# A helical minibinder against a D-alanyl-D-alanine dipeptidase

The surface covered on this actinomycete D-alanyl-D-alanine dipeptidase was made largely of loops, including the chain's N-terminal stretch, with helices contributing several arginines. A 93-residue minibinder lay across it, touching it through helices 1 and 3.

Target sequence: MTEIILMSDPRVAAIELRECGEPLVDARADGPALLVDDRRAAADPRFAHLRAGVLERLLDAASRLPDGVRLALVEGYRPPELQRRSFDTYRERLRAEGRHRSEEELHEATSRYVAPPTVAPHPSGAAADLTLIGVDGQDLDMGTAVGATPEESDDACCTAALSITPRARENRRLMGDVLRAAGMVNYPTAWWHWSYGDQYWALATGAPYALYGPREP

Starting binder: SEERDRESQRAYLLFRIKQSKSLIERAEENGLADDEELKESMEELEDAIEEFEDLLENDGDLEEVEEGNRKLHKIKRKFKKILFKLEKEKAEQ

Folding the sequences together gives this model.
């Protein structure tokens, strides 16, 4: 992809959905290959759930990492209502700052950090927020915390940001290499966000339709 | 790969340039472009954008691109601070 495409782009919403029916599965039920970080557990008890095919791809990616580096899931499934509240909350924070001229600009700016409910892949079990963990059990330096906003990080949350250290860039590259090899795509304004089978993934890869639609609790 | 990394960095930097141009358009649309302090900062930002676009078009090396990005970032932050201050003052009138 030669330019950054946001979730708000009409081409994302235009991708046809052909729901395949794969179940949501709990990533915590697997062995030690994929770590699950529980920092988001309080938001919803299913935060570590993913479509079966997505989990399988994360396990493949984890298997490709060098010794001493572990892939960690921070958040998978997010109920549609929680996604809507998160989108609305962030949009209203941006509106209160008074830095956007129109509802369209506000929608686009919000979508850099929280995907619009109509296309968001977390409610589909298609997206995973991920990081790397080192031998000491600490997060590797990824340049920002998972979930850093564009405002807080001065856009260092963007995957290709140059304002982060060379070590952080290399760690992002390492994670991205294994995830791409497993068929996942990155949302370029959020280094932690990876997905498979959603509308954004289909647009980014040229797939004819999305596989995963929203799932209710 | 190194080629994929360069392509991703280019897309990110073009995205940053687009955001910077949008701030200039905003200042013009809000009637603030003639403010003495903002105009000086806007000229700096316009020059930085043009210089950085030239660097990207001419395949500048990574070190040049990193320095160009830092320069653009610093100038953009200065511009934003002045612009948002002026917008707040206008809204309070």
């Amino acid at each position: 992809m030669t330019e950054i495409i946001l979730m708000s782009d009409p081409r994302v919403a235009a991708i046809e959905l052909r729901e395949c029916g794969e179940p949501l599965v709990d990533a915590r039920a697997d062995g030690p290959a994929l770590l699950v970080d529980d920092r988001r557990a309080a938001a919803d008890p299913r935060f570590a759930h993913l479509r079966a095919g997505v989990l399988e791809r994360l396990l493949d990616a984890a298997s490709r990492l060098p010794d001493g580096v572990r892939l960690a899931l921070v958040e998978g499934y997010r109920p549609p209502e929680l996604q809507r509240r998160s989108f609305d909350t962030y949009r209203e924070r941006l509106r209160a700052e008074g830095r956007h001229r129109s509802e369209e600009e506000l929608h686009e700016a919000t979508s850099r950090y929280v995907a619009p409910p109509t296309v968001a892949p977390h409610p589909s079990g298609a997206a995973a927020d991920l990081t790397l963990i080192g031998v000491d059990g600490q997060d590797l330096d990824m340049g920002t915390a998972v979930g850093a906003t564009p405002e807080e990080s001065d856009d260092a949350c963007c995957t290709a940001a140059l304002s982060i250290t060379p070590r952080a860039r290399e760690n992002r590259r390492l994670m991205g290499d294994v995830l791409r090899a497993a068929g996942m795509v990155n949302y370029p304004t959020a280094w932690w966000h990876w997905s498979y089978g959603d509308q954004y993934w289909a647009l980014a890869t040229g797939a004819p339709y999305a596989l995963y639609g929203p799932r209710e609790p | 790969s190194e080629e994929r990394d360069r392509e991703s960095q280019r897309a990110y930097l073009l995205f940053r340039i687009k955001q910077s141009k949008s701030l200039i358009e905003r200042a013009e649309e809000n009637g603030l472009a003639d403010d003495e302090e903002l105009k000086e900062s806007m000229e700096e930002l316009e020059d930085a954008i043009e210089e950085f676009e030239d660097l990207l078009e001419n395949d500048g090396d990574l070190e040049e691109v990193e320095e160009g990005n830092r320069k653009l970032h610093k100038i953009k932050r200065k511009f934003k601070k002045i612009l948002f201050k002026l917008e707040k003052e206008k809204a309070e009138q």

All structures were computed rather than measured, and every effect on binding is a prediction drawn from a modelled interface. Each variant was built on, and compared with, the best design up to that point, called the parent.

## The middle of helix 1 and the outlying salt bridges

The first variant combined F15L and E66N. The binder's F15 had rested against the target's I4, R112 and T189, while E66 formed a salt bridge with the target's R169. The pair underperformed in silico, and no reliable binding arrangement emerged. Either the smaller side chain or the lost charge could have been responsible.

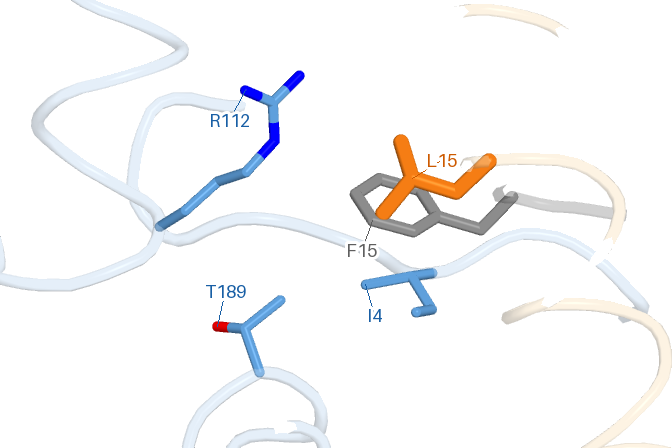
F15L near the target's I4, R112 and T189, with the old side chain gray, the new one orange and target residues blue. The close-ups each come from a single predicted structure, whose polar contacts are dashed; some don't hold up in repeat predictions, and the text doesn't count them.

D5S and R77W replaced binder residues that paired with the target's R173 and D154, respectively. Together they were predicted to diminish binding, and the binder's placement became uncertain. Losing these complementary charges was a plausible cause, though their separate effects were unknown.

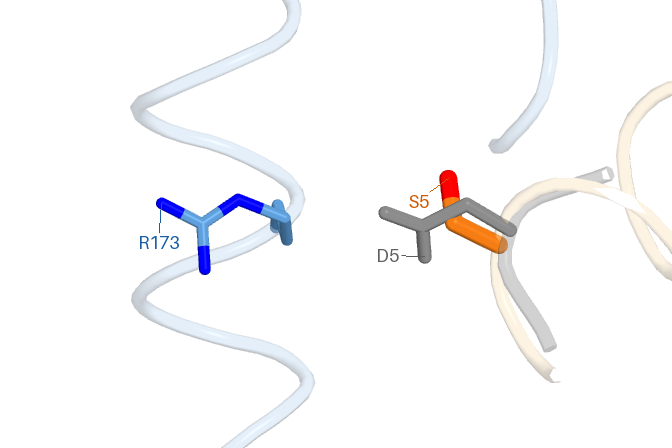
D5S beside the target's R173.

F15P, made alone, removed the ring lying on the target's I4, R112 and T189. It underperformed in silico, without a dependable pose. Proline both gives up aromatic surface and disrupts a helix's backbone hydrogen bonding, so either effect might have mattered.

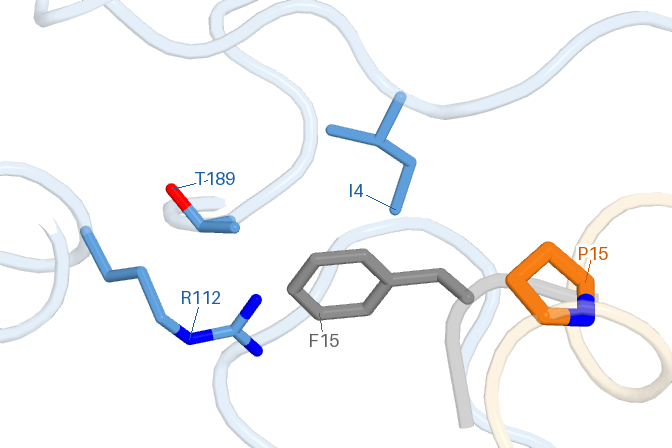
F15P with the target's I4, R112 and T189.

## The ends of the interface

F84W enlarged a helix 3 ring that lay against the target's R99. Predicted binding was essentially unchanged, and the parent was kept. Tryptophan also leaned on R99, while the binder's R26 stopped packing on the target's R101. Extra aromatic surface apparently offered little here.

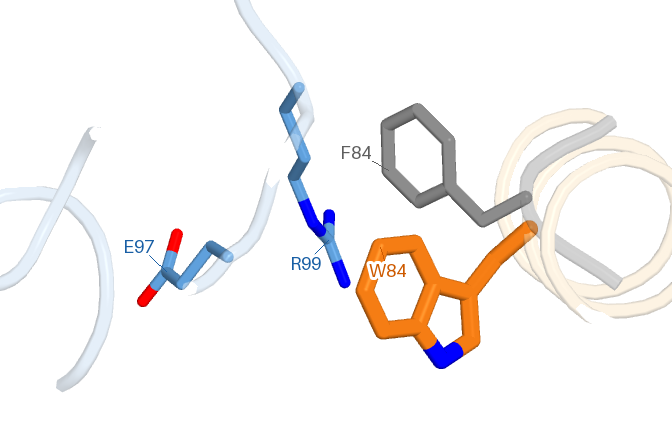
F84W near the target's E97 and R99.

R4F and R26L came together. The binder's R4 had bridged to the target's D177 but also lay against the like-charged R180; R26 hydrogen-bonded to the backbone of the target's G98 and R99 and touched R99 and R101. This variant outperformed the parent in silico and took its place.

F4 now rested on R180 and L26 on R101. Elsewhere, the binder's F15 reached the target's L6, and its E25 paired with R101. Removing positive charges from beside target arginines probably helped, although neither replacement was tested alone.

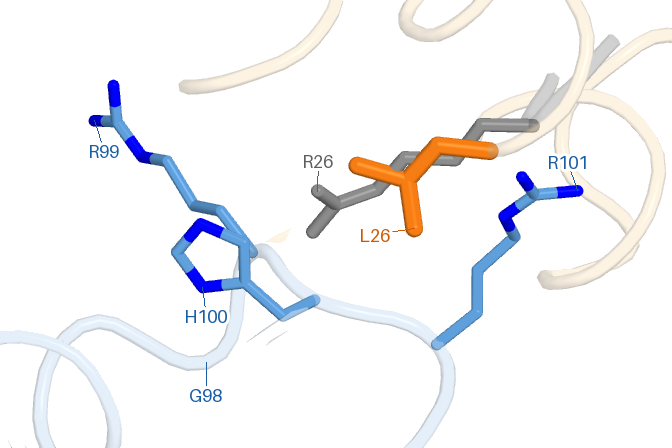
R26L beside the target's G98, R99, H100 and R101.

## The target's N-terminus and central loops

A11V was paired with E87Q. The binder's A11 sat against the target's E3, whereas E87 had no lasting partner. The variant was predicted to diminish binding sharply, and could not be placed with confidence. Branched valine may have crowded the target's N-terminus or weakened the helix, but E87Q could also have contributed.

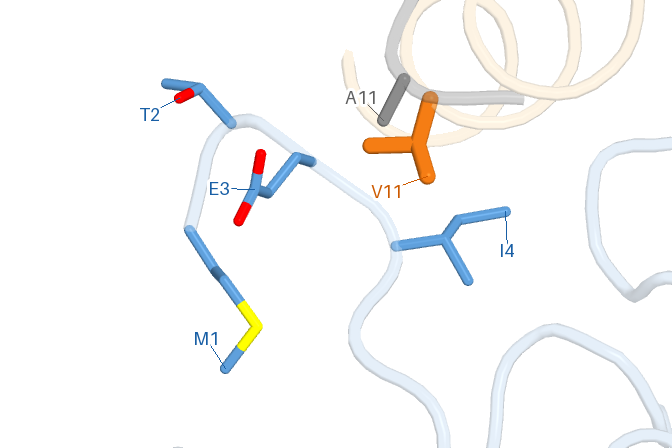
A11V laid onto the parent's pose, with the target's M1, T2, E3 and I4.

Y12A cut back a binder tyrosine that covered the target's C158, A160 and A161. It underperformed badly in silico, leaving no trustworthy pose. As the only change, it showed that the modelled interface depended on this side chain, probably because a methyl group could not cover those small loop residues as a broad ring did.

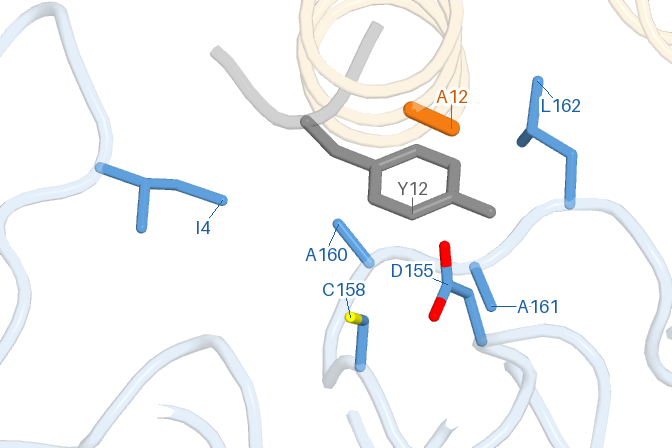
Y12A on the parent's pose, among the target's I4, D155, C158, A160, A161 and L162.

H73F exchanged a binder histidine that hydrogen-bonded to the target's D154. The variant performed on a par with the parent in silico and was not adopted. Phenylalanine lay against D154 instead, suggesting that ring packing could stand in for the hydrogen bond.

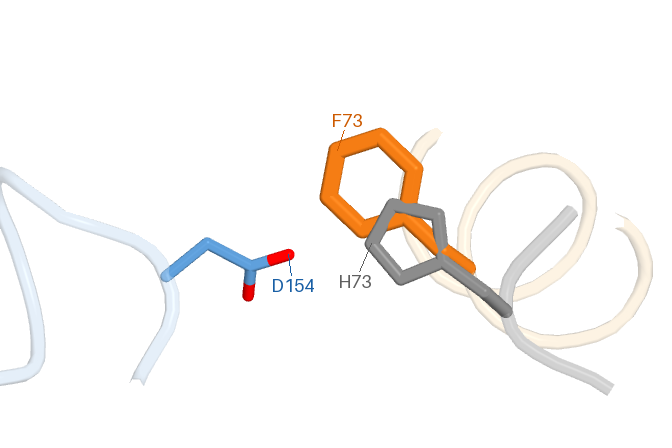
H73F next to the target's D154.

D5R and E25A altered the binder's acidic partners for the target's R173 and R101, respectively. A large loss of binding was predicted, and the docking became unreliable. Position 5 now carried the same charge as R173, and alanine could not pair with R101, so both probably spoiled the electrostatic match.

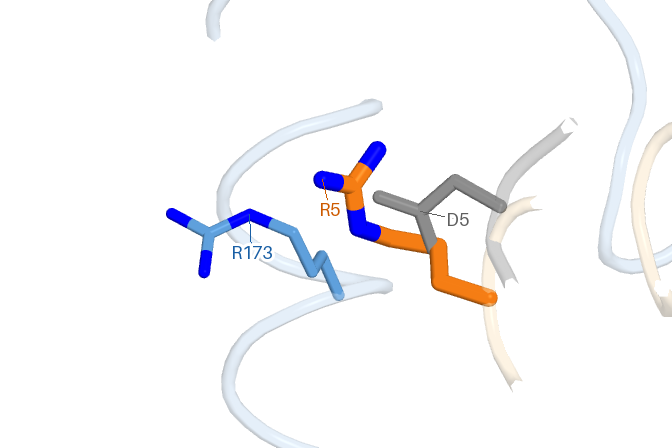
D5R and the target's R173.

Q9Y accompanied F15E. The binder's Q9 had touched the target's L162, and F15 lay on the target's I4, L6, R112 and T189. The combination fell far short of the parent in silico, with no settled arrangement. A carboxylate would poorly suit the nonpolar I4 and L6, though tyrosine's bulk at position 9 may also have interfered.

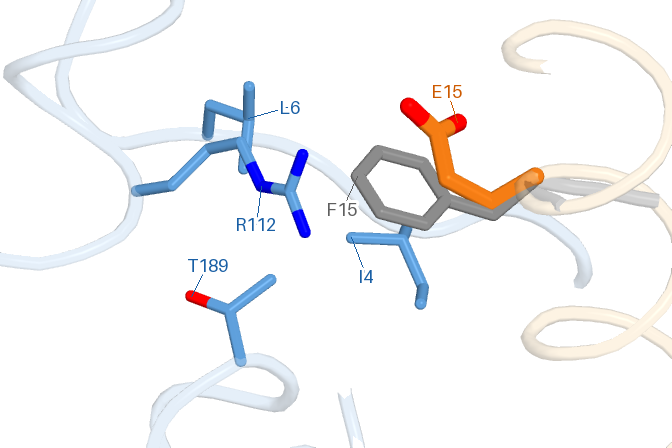
F15E overlaid on the parent's pose, with the target's I4, L6, R112 and T189.

## The R99 loop and the opposite edge

L26Q and F84H replaced nonpolar binder residues lying on the target's R101 and R99, respectively. They were predicted to boost binding greatly, and this variant became the parent.

Both new side chains rested on R99, and H84 also hydrogen-bonded to it. Farther away, the binder's Q9 bonded to the backbone of the target's A160, K18 paired with the target's E3, and R70 met the target's L162 as L13 left it. Polar, largely uncharged groups may have suited the arginine-bearing loop, but the gain could not be assigned to either replacement.

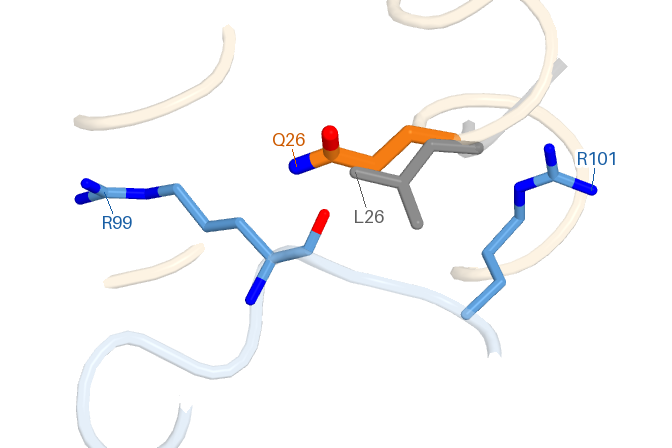
L26Q between the target's R99 and R101.

E7Q was combined with Y12A. The binder's E7 only grazed the target's T2, while Y12 covered the target's C158, A160 and A161. This variant heavily underperformed in silico and lacked a credible pose. Y12A alone had done the same to an earlier parent, making the missing ring the likelier cause.

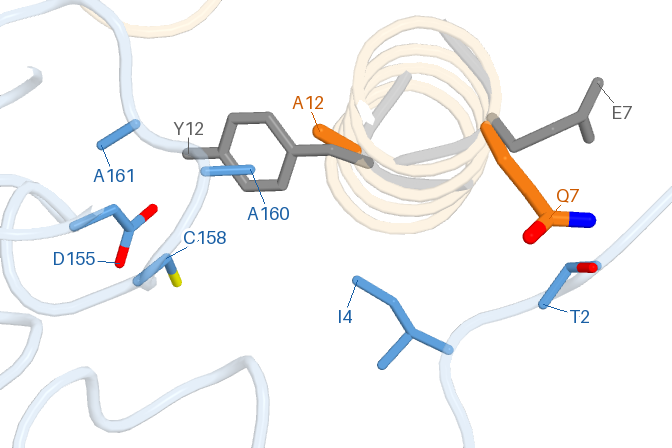
Y12A and E7Q laid onto the parent's pose, with the target's T2, I4, D155, C158, A160 and A161.

K88D reversed the charge of a helix 3 residue that had no persistent target contact. It outperformed the parent in silico and was carried forward. D88 formed a salt bridge with the target's R99. The binder's S22 gained a hydrogen bond to the target's R101, and Q26 switched from packing on R99 to bonding with its backbone. Supplying an acid near these arginines was the likely benefit.

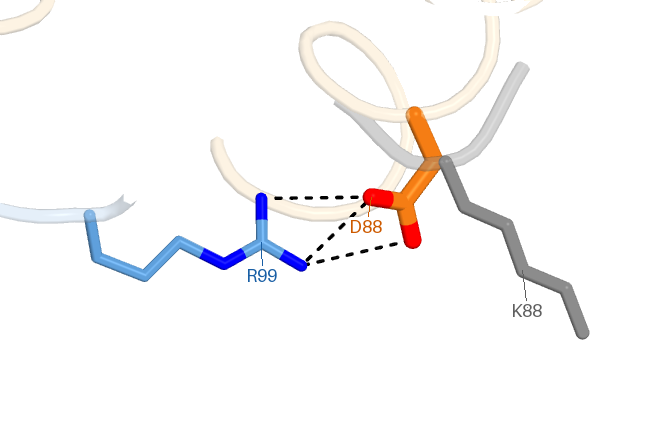
K88D beside the target's R99.

## The contact faces of helices 1 and 3

Q9T came with H73Q. The binder's Q9 bonded to the target's A160 backbone and touched L162; H73 bonded to the target's D154 and touched S163. The pair was predicted to diminish binding substantially.

T9 kept only the L162 contact, and Q73 found no stable partner. The binder's F4, D5 and R70 lost their contacts with the target's R180, R173 and L162, although L13 regained L162. Threonine was perhaps too short to reach the backbone, while glutamine lacked the ring that histidine and phenylalanine had both offered at position 73.

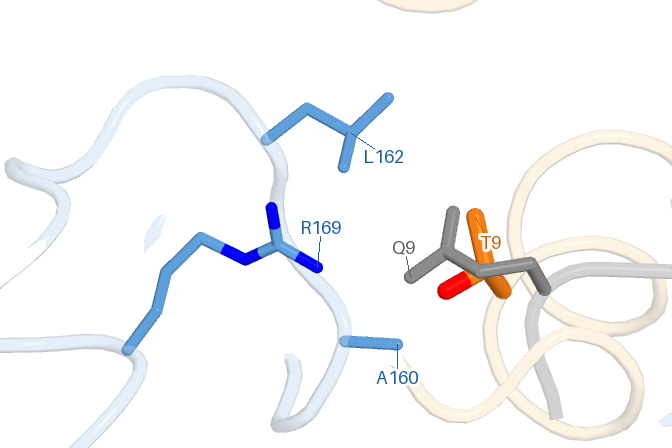
Q9T near the target's A160, L162 and R169.

F15Y and N69L changed a binder ring lying on the target's I4, L6 and T189 and an asparagine that just brushed the target's L162. The variant underperformed by a wide margin in silico, and its position on the target was unresolved. The added hydroxyl may have fitted poorly in a largely nonpolar patch, but N69L could not be excluded as the cause.

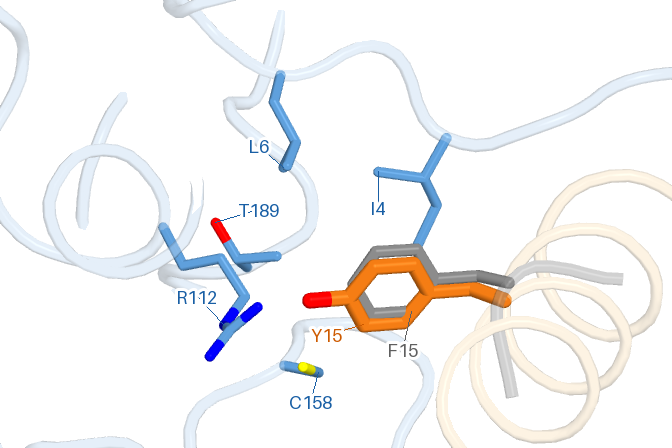
F15Y among the target's I4, L6, R112, C158 and T189.

A11L was made with Q26K. The binder's A11 touched the target's E3, while Q26 bonded to the target's R99 backbone and lay on R101. Predicted binding diminished steeply. L11 only skimmed the target's M1, E3 and I4, and K26 kept the backbone bond but no longer packed on R101. Bulk at position 11, positive charge near the arginines, or both may have been responsible.

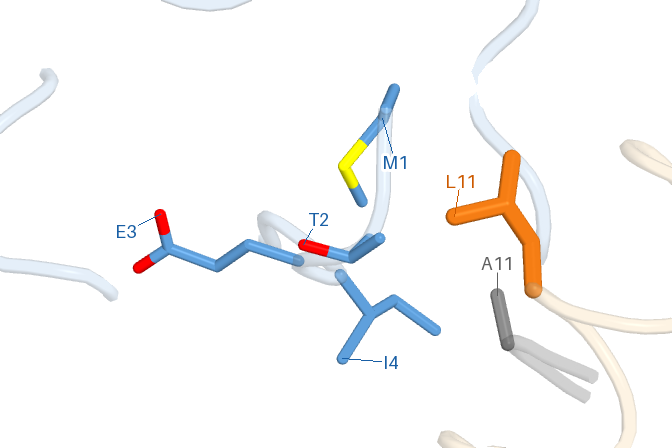
A11L with the target's M1, T2, E3 and I4.

## What this target wants from a binder

The best design carried R4F, R26Q, F84H and K88D. It far outperformed the starting binder in silico, with a confidently modelled interface.

Final binder: SEEFDRESQRAYLLFRIKQSKSLIEQAEENGLADDEELKESMEELEDAIEEFEDLLENDGDLEEVEEGNRKLHKIKRKFKKILHKLEDEKAEQ

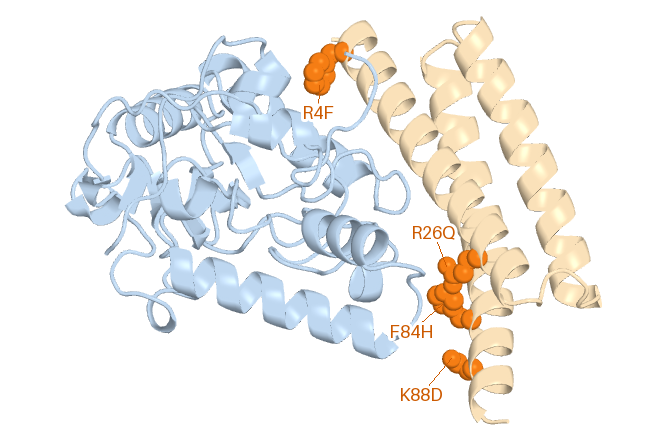
The final complex, with the target pale blue, the binder pale orange and side chains that differ from the start shown as orange spheres.

The predictions favored an aromatic center on binder helix 1: Y12 over the target's C158, A160 and A161, and F15 over its I4, L6 and T189. Each was supported by a single replacement, although the proline at position 15 may also have disturbed the helix. Paired replacements suggested, less firmly, keeping a small A11 by the target's N-terminus and Q9 within reach of its A160 backbone. Binder position 73 accepted histidine or phenylalanine.

Around this center, the predictions favored complementary charge. The binder's D5 and E66 met the target's R173 and R169, while R16, K76 and R77 met its D154 and D155. The target's R99 and R101 were best matched by acids, including E25, E29, E87 and D88, alongside polar Q26 and H84. The binder's F4 lay on the target's R180 without bringing a like charge.

The changes to avoid, on these predictions, were loss of the central rings, added bulk at position 11, removal of established salt bridges without compensation, and positive charge at positions 5, 26 and 88, near the target's arginines.